The target is cytochrome c oxidase assembly factor 4 homolog, from Pancrustacea.

Target sequence: MSADPHKRSRSAAGEDEDEEDPVEAMISKTGCLEKHYAVQFCMADNKDWRKCQIEVKDFQNCINEYHMNKNT

Starting binder: SLLLAAGKLRVRIERDKDGETATVTVSRGSEEFTFTDGAARRAERFIRAVKELAKKGSLASRISFRSLQAMLATANFDKGADQAIEILKALQ

Folding the sequences together gives this model.
């Protein structure tokens, strides 16, 4: 009997360490987690941040909007 | 020299003859990324912020390799290093 009560008692889905990531948890609170994942996937595919400019700009804009809304 | 080690995650820094950070290499097992010159200096700023928060008991040292990769990419855009560090500070 598998006794992993803690996080996400997982099967073979392979989402192991991503859900334990406190940075992702913090980004999720901003509403920008999907855009953060887009950067992750782009970097994994291209291994070159210069090829991921669109994804990075989307993420940065999302974070900027979050901060602007907090100030209202 | 070794700037950060957490589990299998390793971050190494090399300096030029003037003492300026020239290269930052981030690796996990056989996979690695390298930043040079200005990108290396911005990467170093982010990594040092991770270290400082970890010393204070923050969970920042548990950042995944993929999140670190993405945050360092973000740090290389205009004002991106400051934004990336602000996200880290929200953990503490």

Every gain, loss or tie described here, like every structure, is a computed estimate rather than a measurement.

The first step is F33L/L59A/I63F/D78N, and its predicted effect is negative. Binder Leu33 packs against target Met43 and Lys47, where phenylalanine only grazed Lys47, while Ala59 and Phe63 keep their predecessors' contacts with target Pro22 and Val23. Asn78 loses a faint touch on target Gln60. Elsewhere, binder Thr74 gains a backbone hydrogen bond to Gln60, but contacts with target His36, Met43 and Ile27 are lost, which may outweigh the gains. The starting design remains the current lead.

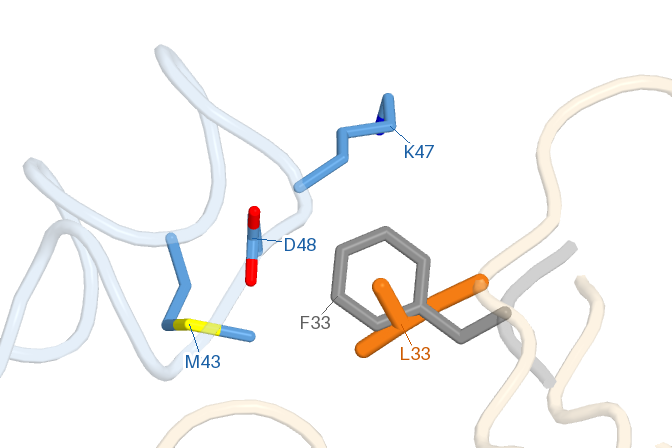
F33L beside target Met43, Lys47 and Asp48, with the old side chain in gray, the new one in orange and target residues in blue. Throughout, dashed lines are the polar contacts of just the one model drawn; some don't hold up in repeat predictions, and the text doesn't count them.

With R42I/L59A, the predicted effect is positive. Binder position 42 has no lasting target contact as arginine or isoleucine, and Ala59 rests on target Pro22 as leucine did. Binder Gln83 even loses its hydrogen bond to target Gln60, so the contacts do not explain the gain. Both replacements go into the current lead.

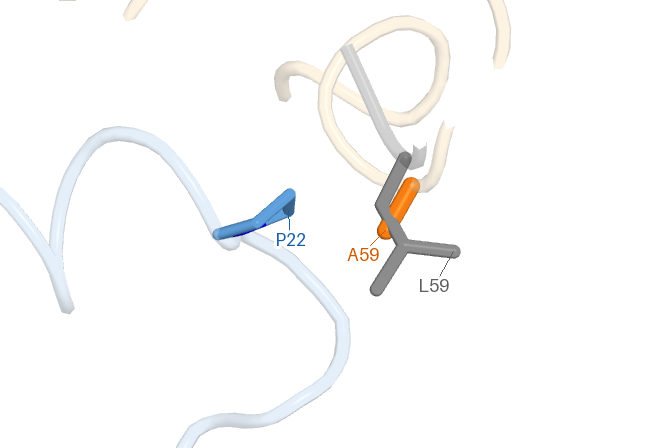
L59A next to target Pro22.

S64Q/Q69E/M71V/A73G has a strongly negative predicted effect. No reliable complex emerges, so only the old contacts offer clues. Binder Ser64 hydrogen-bonded to target Asp21, Gln69 to the backbone of target Met43, Met71 lay against target Val23 and His36, and Ala73 against Met43 and Trp49. Valine and glycine both shorten the side chain and suit helices less well, which could undermine the binder's second helix.

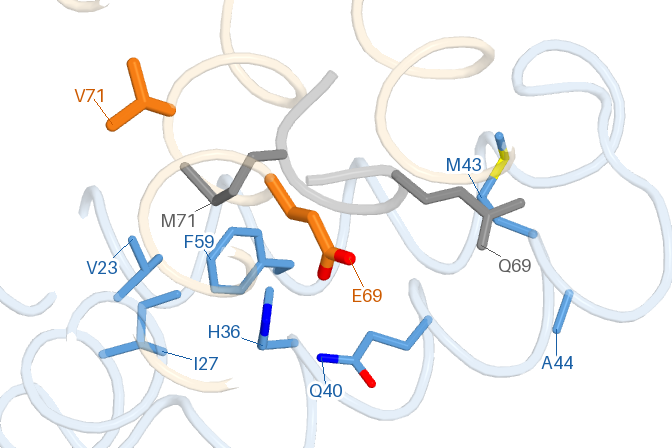
M71V and Q69E laid onto the earlier pose, near target Val23, His36, Gln40 and Met43.

The predicted effect of R66H/Q69N is also strongly negative, with no dependable pose. In the current lead, binder Arg66 lies along target Gln40, and Gln69 packs against target Met43. Histidine and asparagine offer shorter, polar side chains that may cover these neighbors poorly, though the two replacements cannot be separated.

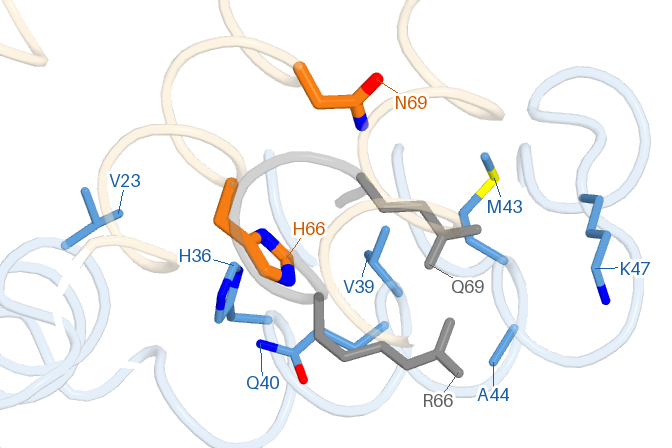
R66H and Q69N superimposed on the earlier pose, with target Gln40, Met43 and their neighbors.

For S64M/R66H/F77L/K79Q, the predicted effect is sharply negative, and the binder cannot be placed with confidence. Methionine lacks the hydroxyl that binder Ser64 offered target Asp21, and leucine is smaller than the Phe77 ring that covered target Gln53, Val56 and Lys57. Binder Lys79 had no stable contact. R66H now appears in two heavy losses, making it suspect without isolating it.

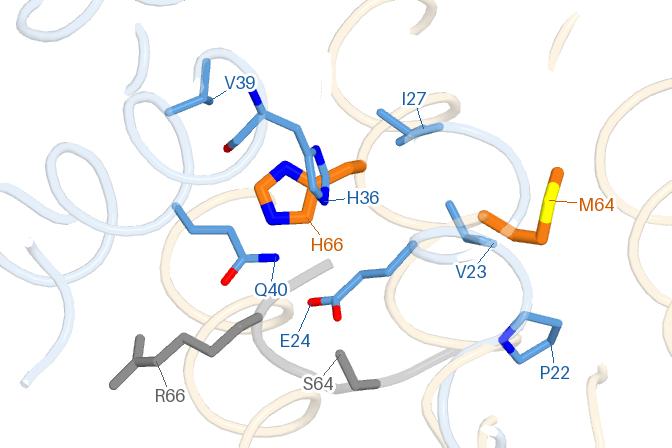
R66H and S64M laid onto the earlier pose, near target Val23, Glu24, His36 and Gln40.

The step F33V/G38E/Q69I/A90E has a positive predicted effect. Binder Val33 picks up packing against target Lys47, while Glu38, like the glycine before it, stays off the target. Ile69 gives up the hydrogen bond to the backbone of target Met43 but keeps the packing, so a nonpolar partner seems to suit that methionine. Glu90 retains alanine's contact with target Met26 and adds a hydrogen bond to His67. All four are carried forward and share the credit.

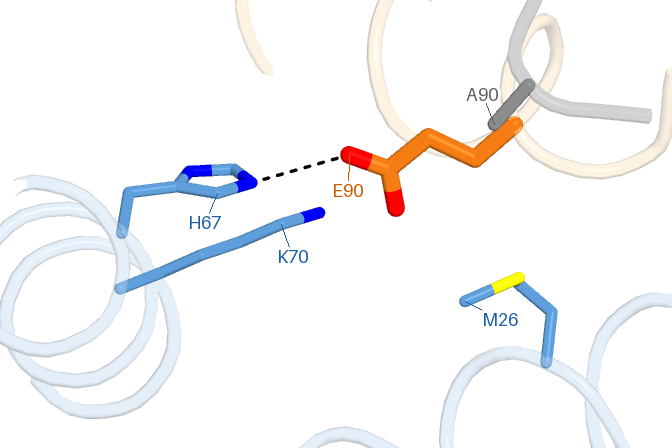
A90E with target Met26, His67 and Lys70.

F35L/I63H/M71P/E86R gives a large negative predicted effect and no trustworthy pose. Binder Phe35 had packed against target Trp49, Ile63 against Val23 and Met71 against His36, while Glu86 only brushed target His67. Proline within the second helix is a natural suspect because it interrupts backbone hydrogen bonding, but losing an aromatic ring and putting histidine against a valine could also matter.

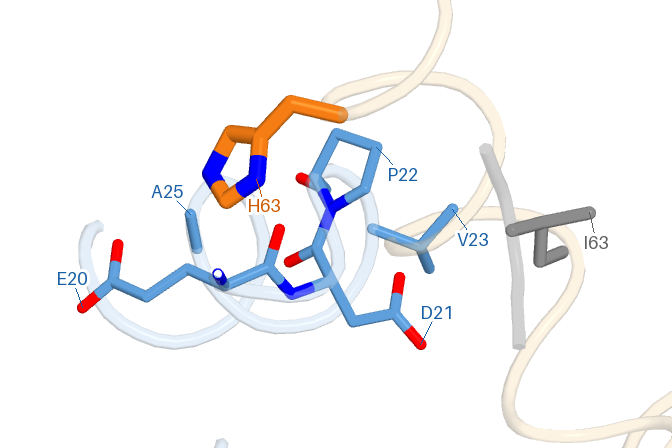
I63H placed on the earlier pose, beside target Asp21, Pro22 and Val23.

Next comes R28D/V33E/A59I/E90L, whose predicted effect is strongly negative. The model settles on no clear pose. Leucine cannot make the hydrogen bond from binder Glu90 to target His67, and Asp28 puts an acid where arginine skimmed target Glu17. The other replacements alter the binder's packing against target Lys47 and Pro22, so the cause stays open.

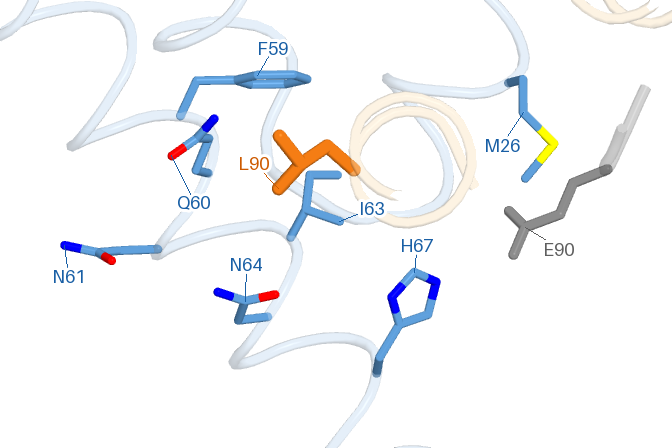
E90L laid onto the earlier pose, near target Met26, Ile63 and His67.

A39T/A70Y/L88M/L91R is heavily negative in its predicted effect, again without a credible complex. Binder Ala70 sat against target Val39 and Gln40, where a tyrosine probably lacks room. Arg91 brings a charge to the spot where leucine covered the nonpolar target residues Pro22, Val23 and Met26. Binder Ala39 and Leu88 made only glancing contacts.

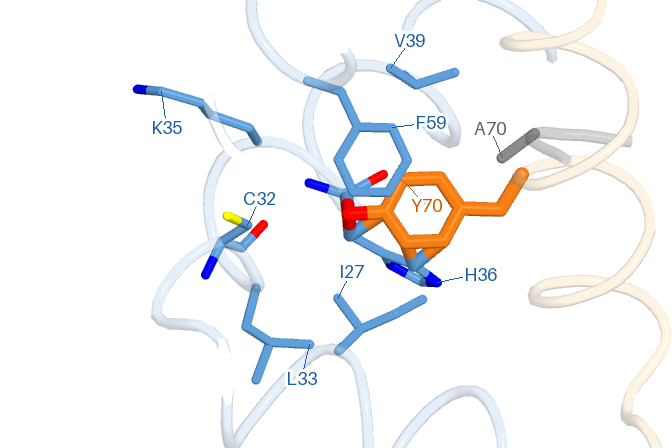
A70Y among target residues including Ile27, His36, Val39 and Phe59.

The predicted effect of L2E/K89E is essentially neutral. Neither binder position holds a contact with the target before or after, and new packing between binder Glu86 and target His67 brings no clear benefit. Acidic side chains appear tolerated at these sites, but the current lead stays as it is.

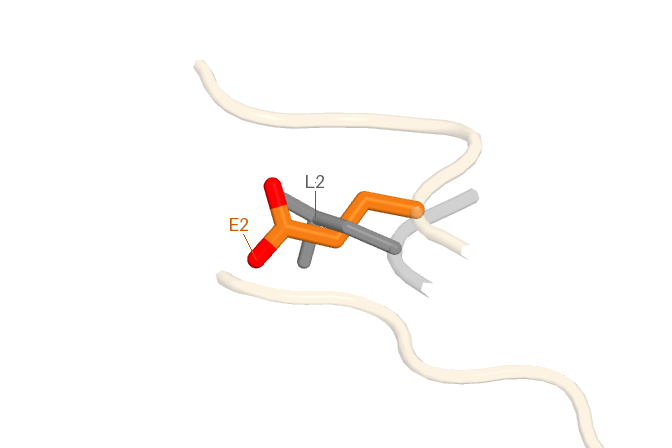
L2E, with no target residue close enough to draw.

S64G/R66K likewise has a roughly neutral predicted effect. Binder Gly64 loses serine's side-chain hydrogen bond and packing with target Asp21 but keeps the backbone hydrogen bond. Lys66 still lies along target Gln40, though it no longer reaches Ala44, and binder Met71 gains contact with target Phe59. The serine hydroxyl thus seems dispensable here, and lysine can apparently stand in for arginine. Neither replacement is kept.

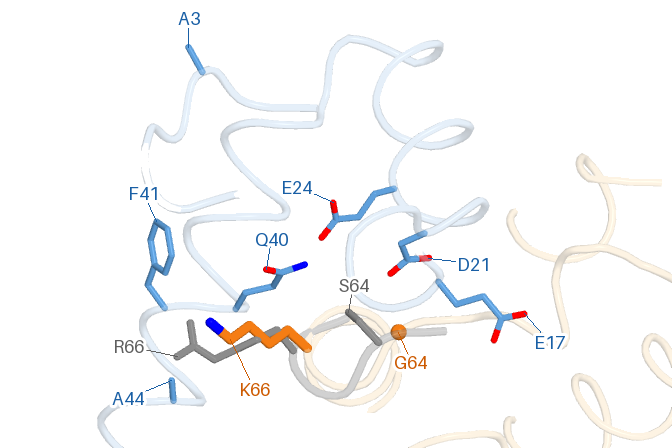
R66K and S64G with target Asp21, Glu24, Gln40 and Ala44.

With V33E/E90F, the predicted effect is strongly negative. Binder Glu33 still packs against target Lys47. Phe90, however, leaves target Met26 and loses the hydrogen bond to His67, lying against Tyr66 and Lys70 instead. Binder Gln83 also loses contact with target Ile63, while binder Met71 and Thr74 gain some packing. The contacts point toward position 90, but V33E has now been part of two large losses and cannot be cleared.

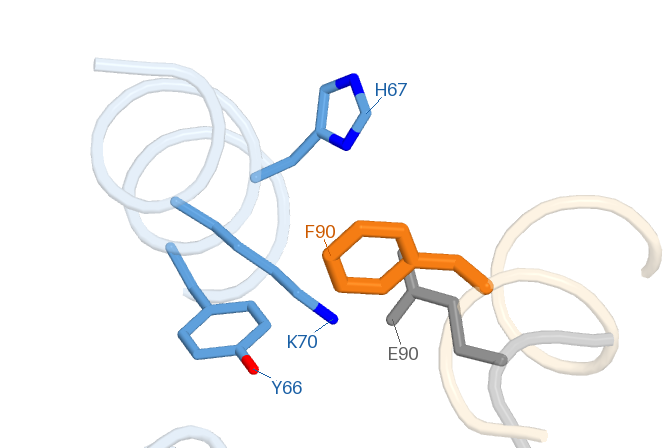
E90F near target Tyr66, His67 and Lys70, with the old binder laid onto the new pose.

A6Q/I69Y/A73G/T74D produces a large negative predicted effect, leaving no reliable pose. Binder Thr74 packed against target Phe59, so aspartate may bury a charge beside an aromatic ring. Gly73 removes the methyl group that met target Met43 and Trp49, and Tyr69 puts a bulky ring where isoleucine met Met43. Binder Ala6 was away from the interface.

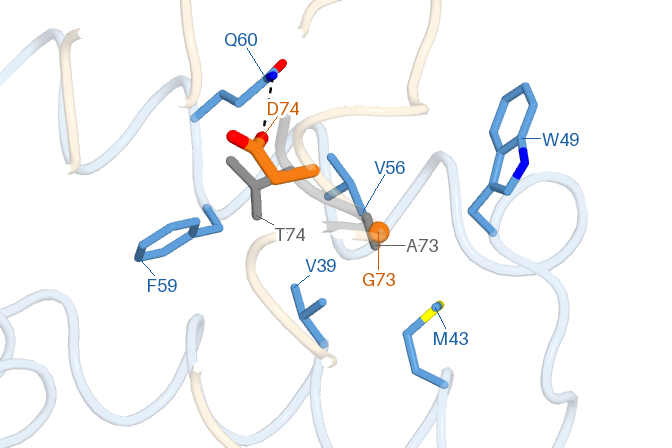
T74D and A73G with target Met43, Trp49, Val56, Phe59 and Gln60.

For A6I/M71L/D78P/L88I, the predicted effect is positive. Binder Pro78 makes a backbone hydrogen bond to target Gln60, which aspartate hardly reached, and proline may stiffen this loop. Binder Thr74 trades its own backbone bond to Gln60 for packing against Gln60 and Val56, and binder Gln83 regains its bond to Gln60. Leu71 leaves target His36 and only grazes Val23, Ile6 and Ile88 have no lasting target contact, and packing against target Lys47 and Lys57 is lost. The tighter arrangement around Gln60 is a plausible source of the gain, and all four replacements join the current lead.

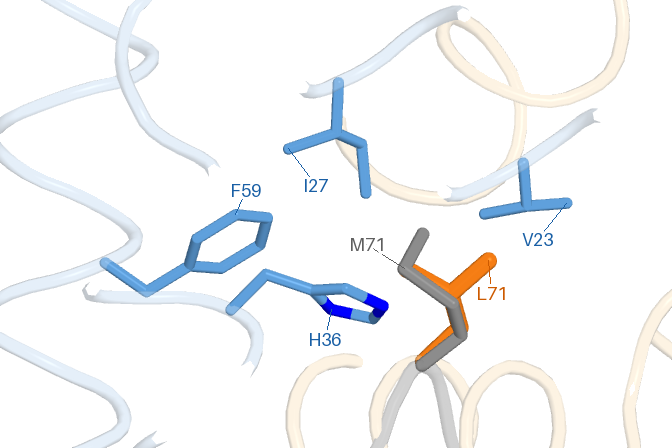
M71L near target Val23, Ile27, His36 and Phe59.

The predicted effect of A59M/R66T/Q83W/E90L is strongly negative, with no convincing pose. Tryptophan is unlikely to reproduce the hydrogen bonds from binder Gln83 to target Gln60 and Asn64, and leucine removes the salt bridge that binder Glu90 now makes with target Lys70. Thr66 also offers target Gln40 a much shorter side chain, while Met59 adds bulk at target Pro22.

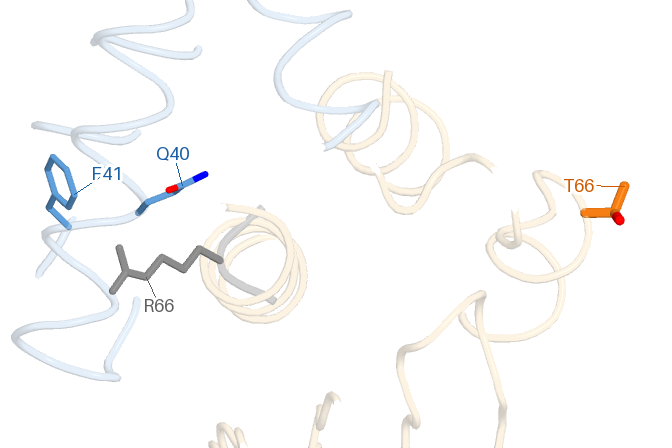
R66T laid onto the earlier pose, beside target Gln40 and Phe41.

A39L/I63L/L71F/E90Y comes out with a strongly negative predicted effect, and its placement is uncertain. Binder Ala39 had packed against target Trp49, Ile63 against Val23, and Leu71 had just reached Val23. Larger side chains at 39 and 71 could crowd these sites, while Tyr90 again gives up the salt bridge to target Lys70.

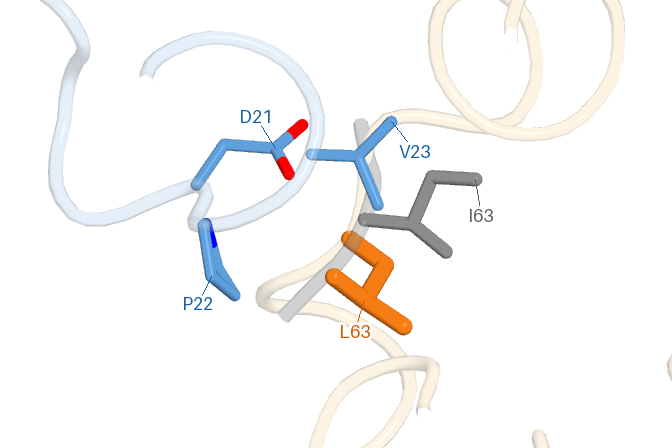
I63L next to target Asp21, Pro22 and Val23.

I63M/S64G/S67I/E90K also has a large negative predicted effect and no dependable pose. Isoleucine removes the hydroxyl of binder Ser67, which hydrogen-bonded to target Asp21, His36 and Gln40, and Lys90 sets a positive charge opposite target Lys70. Met63 changes the side chain resting on target Val23. S64G was tolerated earlier, so it is a less likely cause.

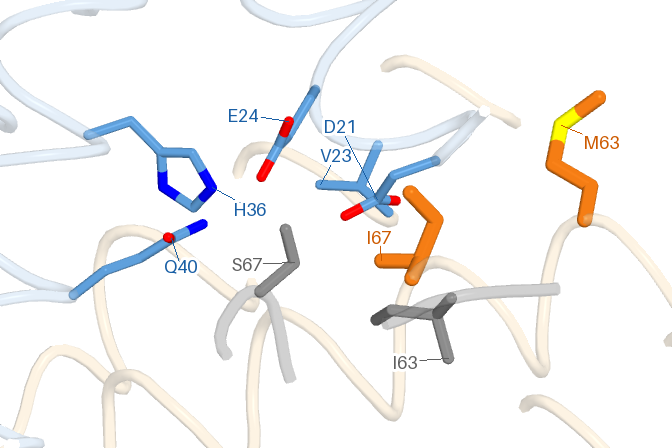
S67I and I63M laid onto the earlier pose, with target Asp21, Val23, Glu24, His36 and Gln40.

With R62D/I63K, the predicted effect is sharply negative. The pose shifts: binder Asp62 loses arginine's packing against target Pro22, and Lys63 leaves target Val23 to skim Glu19, Glu20 and Asp21. Binder Ala39, Ala59 and Ser64 also lose packing, while binder Val33 and Leu53 gain some. Loose contact with the acidic stretch seems a poor exchange for covering Pro22 and Val23.

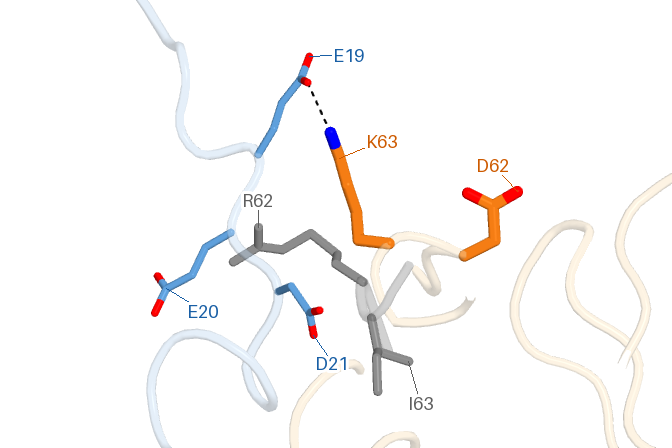
I63K and R62D near target Glu19, Glu20 and Asp21, with the old binder laid onto the new pose.

The best design overall carries A6I/F33V/G38E/R42I/L59A/Q69I/M71L/D78P/L88I/A90E. It is predicted to be far better than the start, with a confidently modelled interface.

Final binder: SLLLAIGKLRVRIERDKDGETATVTVSRGSEEVTFTDEAARIAERFIRAVKELAKKGSAASRISFRSLIALLATANFPKGADQAIEIIKELQ

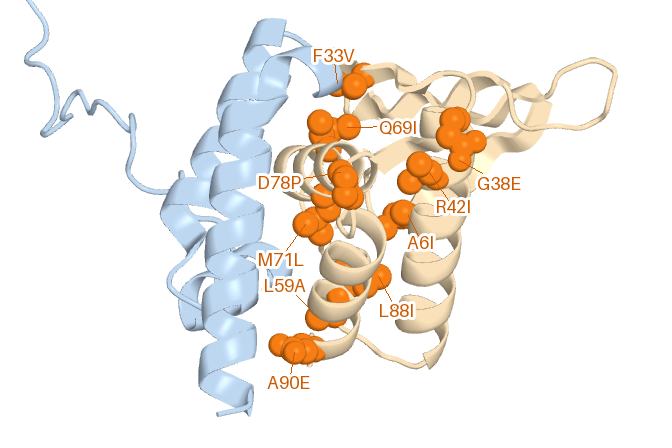
The final complex, with the target in pale blue, the binder in pale orange and side chains that differ from the start as orange spheres.

The predictions favor a binder that fits its second helix closely against the target, although most preferences are inferred from grouped replacements. That means small alanines at binder positions 70 and 73 against target Val39, Gln40 and Met43, Ile69 on Met43, Thr74 against Val56 and Phe59, and a long arginine or lysine at 66 along Gln40. Binder Phe35, Ala39 and Phe77 surround target Trp49, while binder Ala59, Ile63, Ile87 and Leu91 cover the nonpolar patch of target Pro22, Val23, Met26 and Ile27.

The favored polar partners are binder Ser67 for target Asp21, His36 and Gln40, serine or glycine at 64 for Asp21, Gln83 for Gln60 and Asn64, the Pro78 backbone for Gln60, and Glu90 for Lys70. The predictions disfavor variants with proline, glycine or bulky rings in the second helix, charges against the nonpolar patches, any tested substitute for Ile63, or leucine, lysine or an aromatic residue at 90.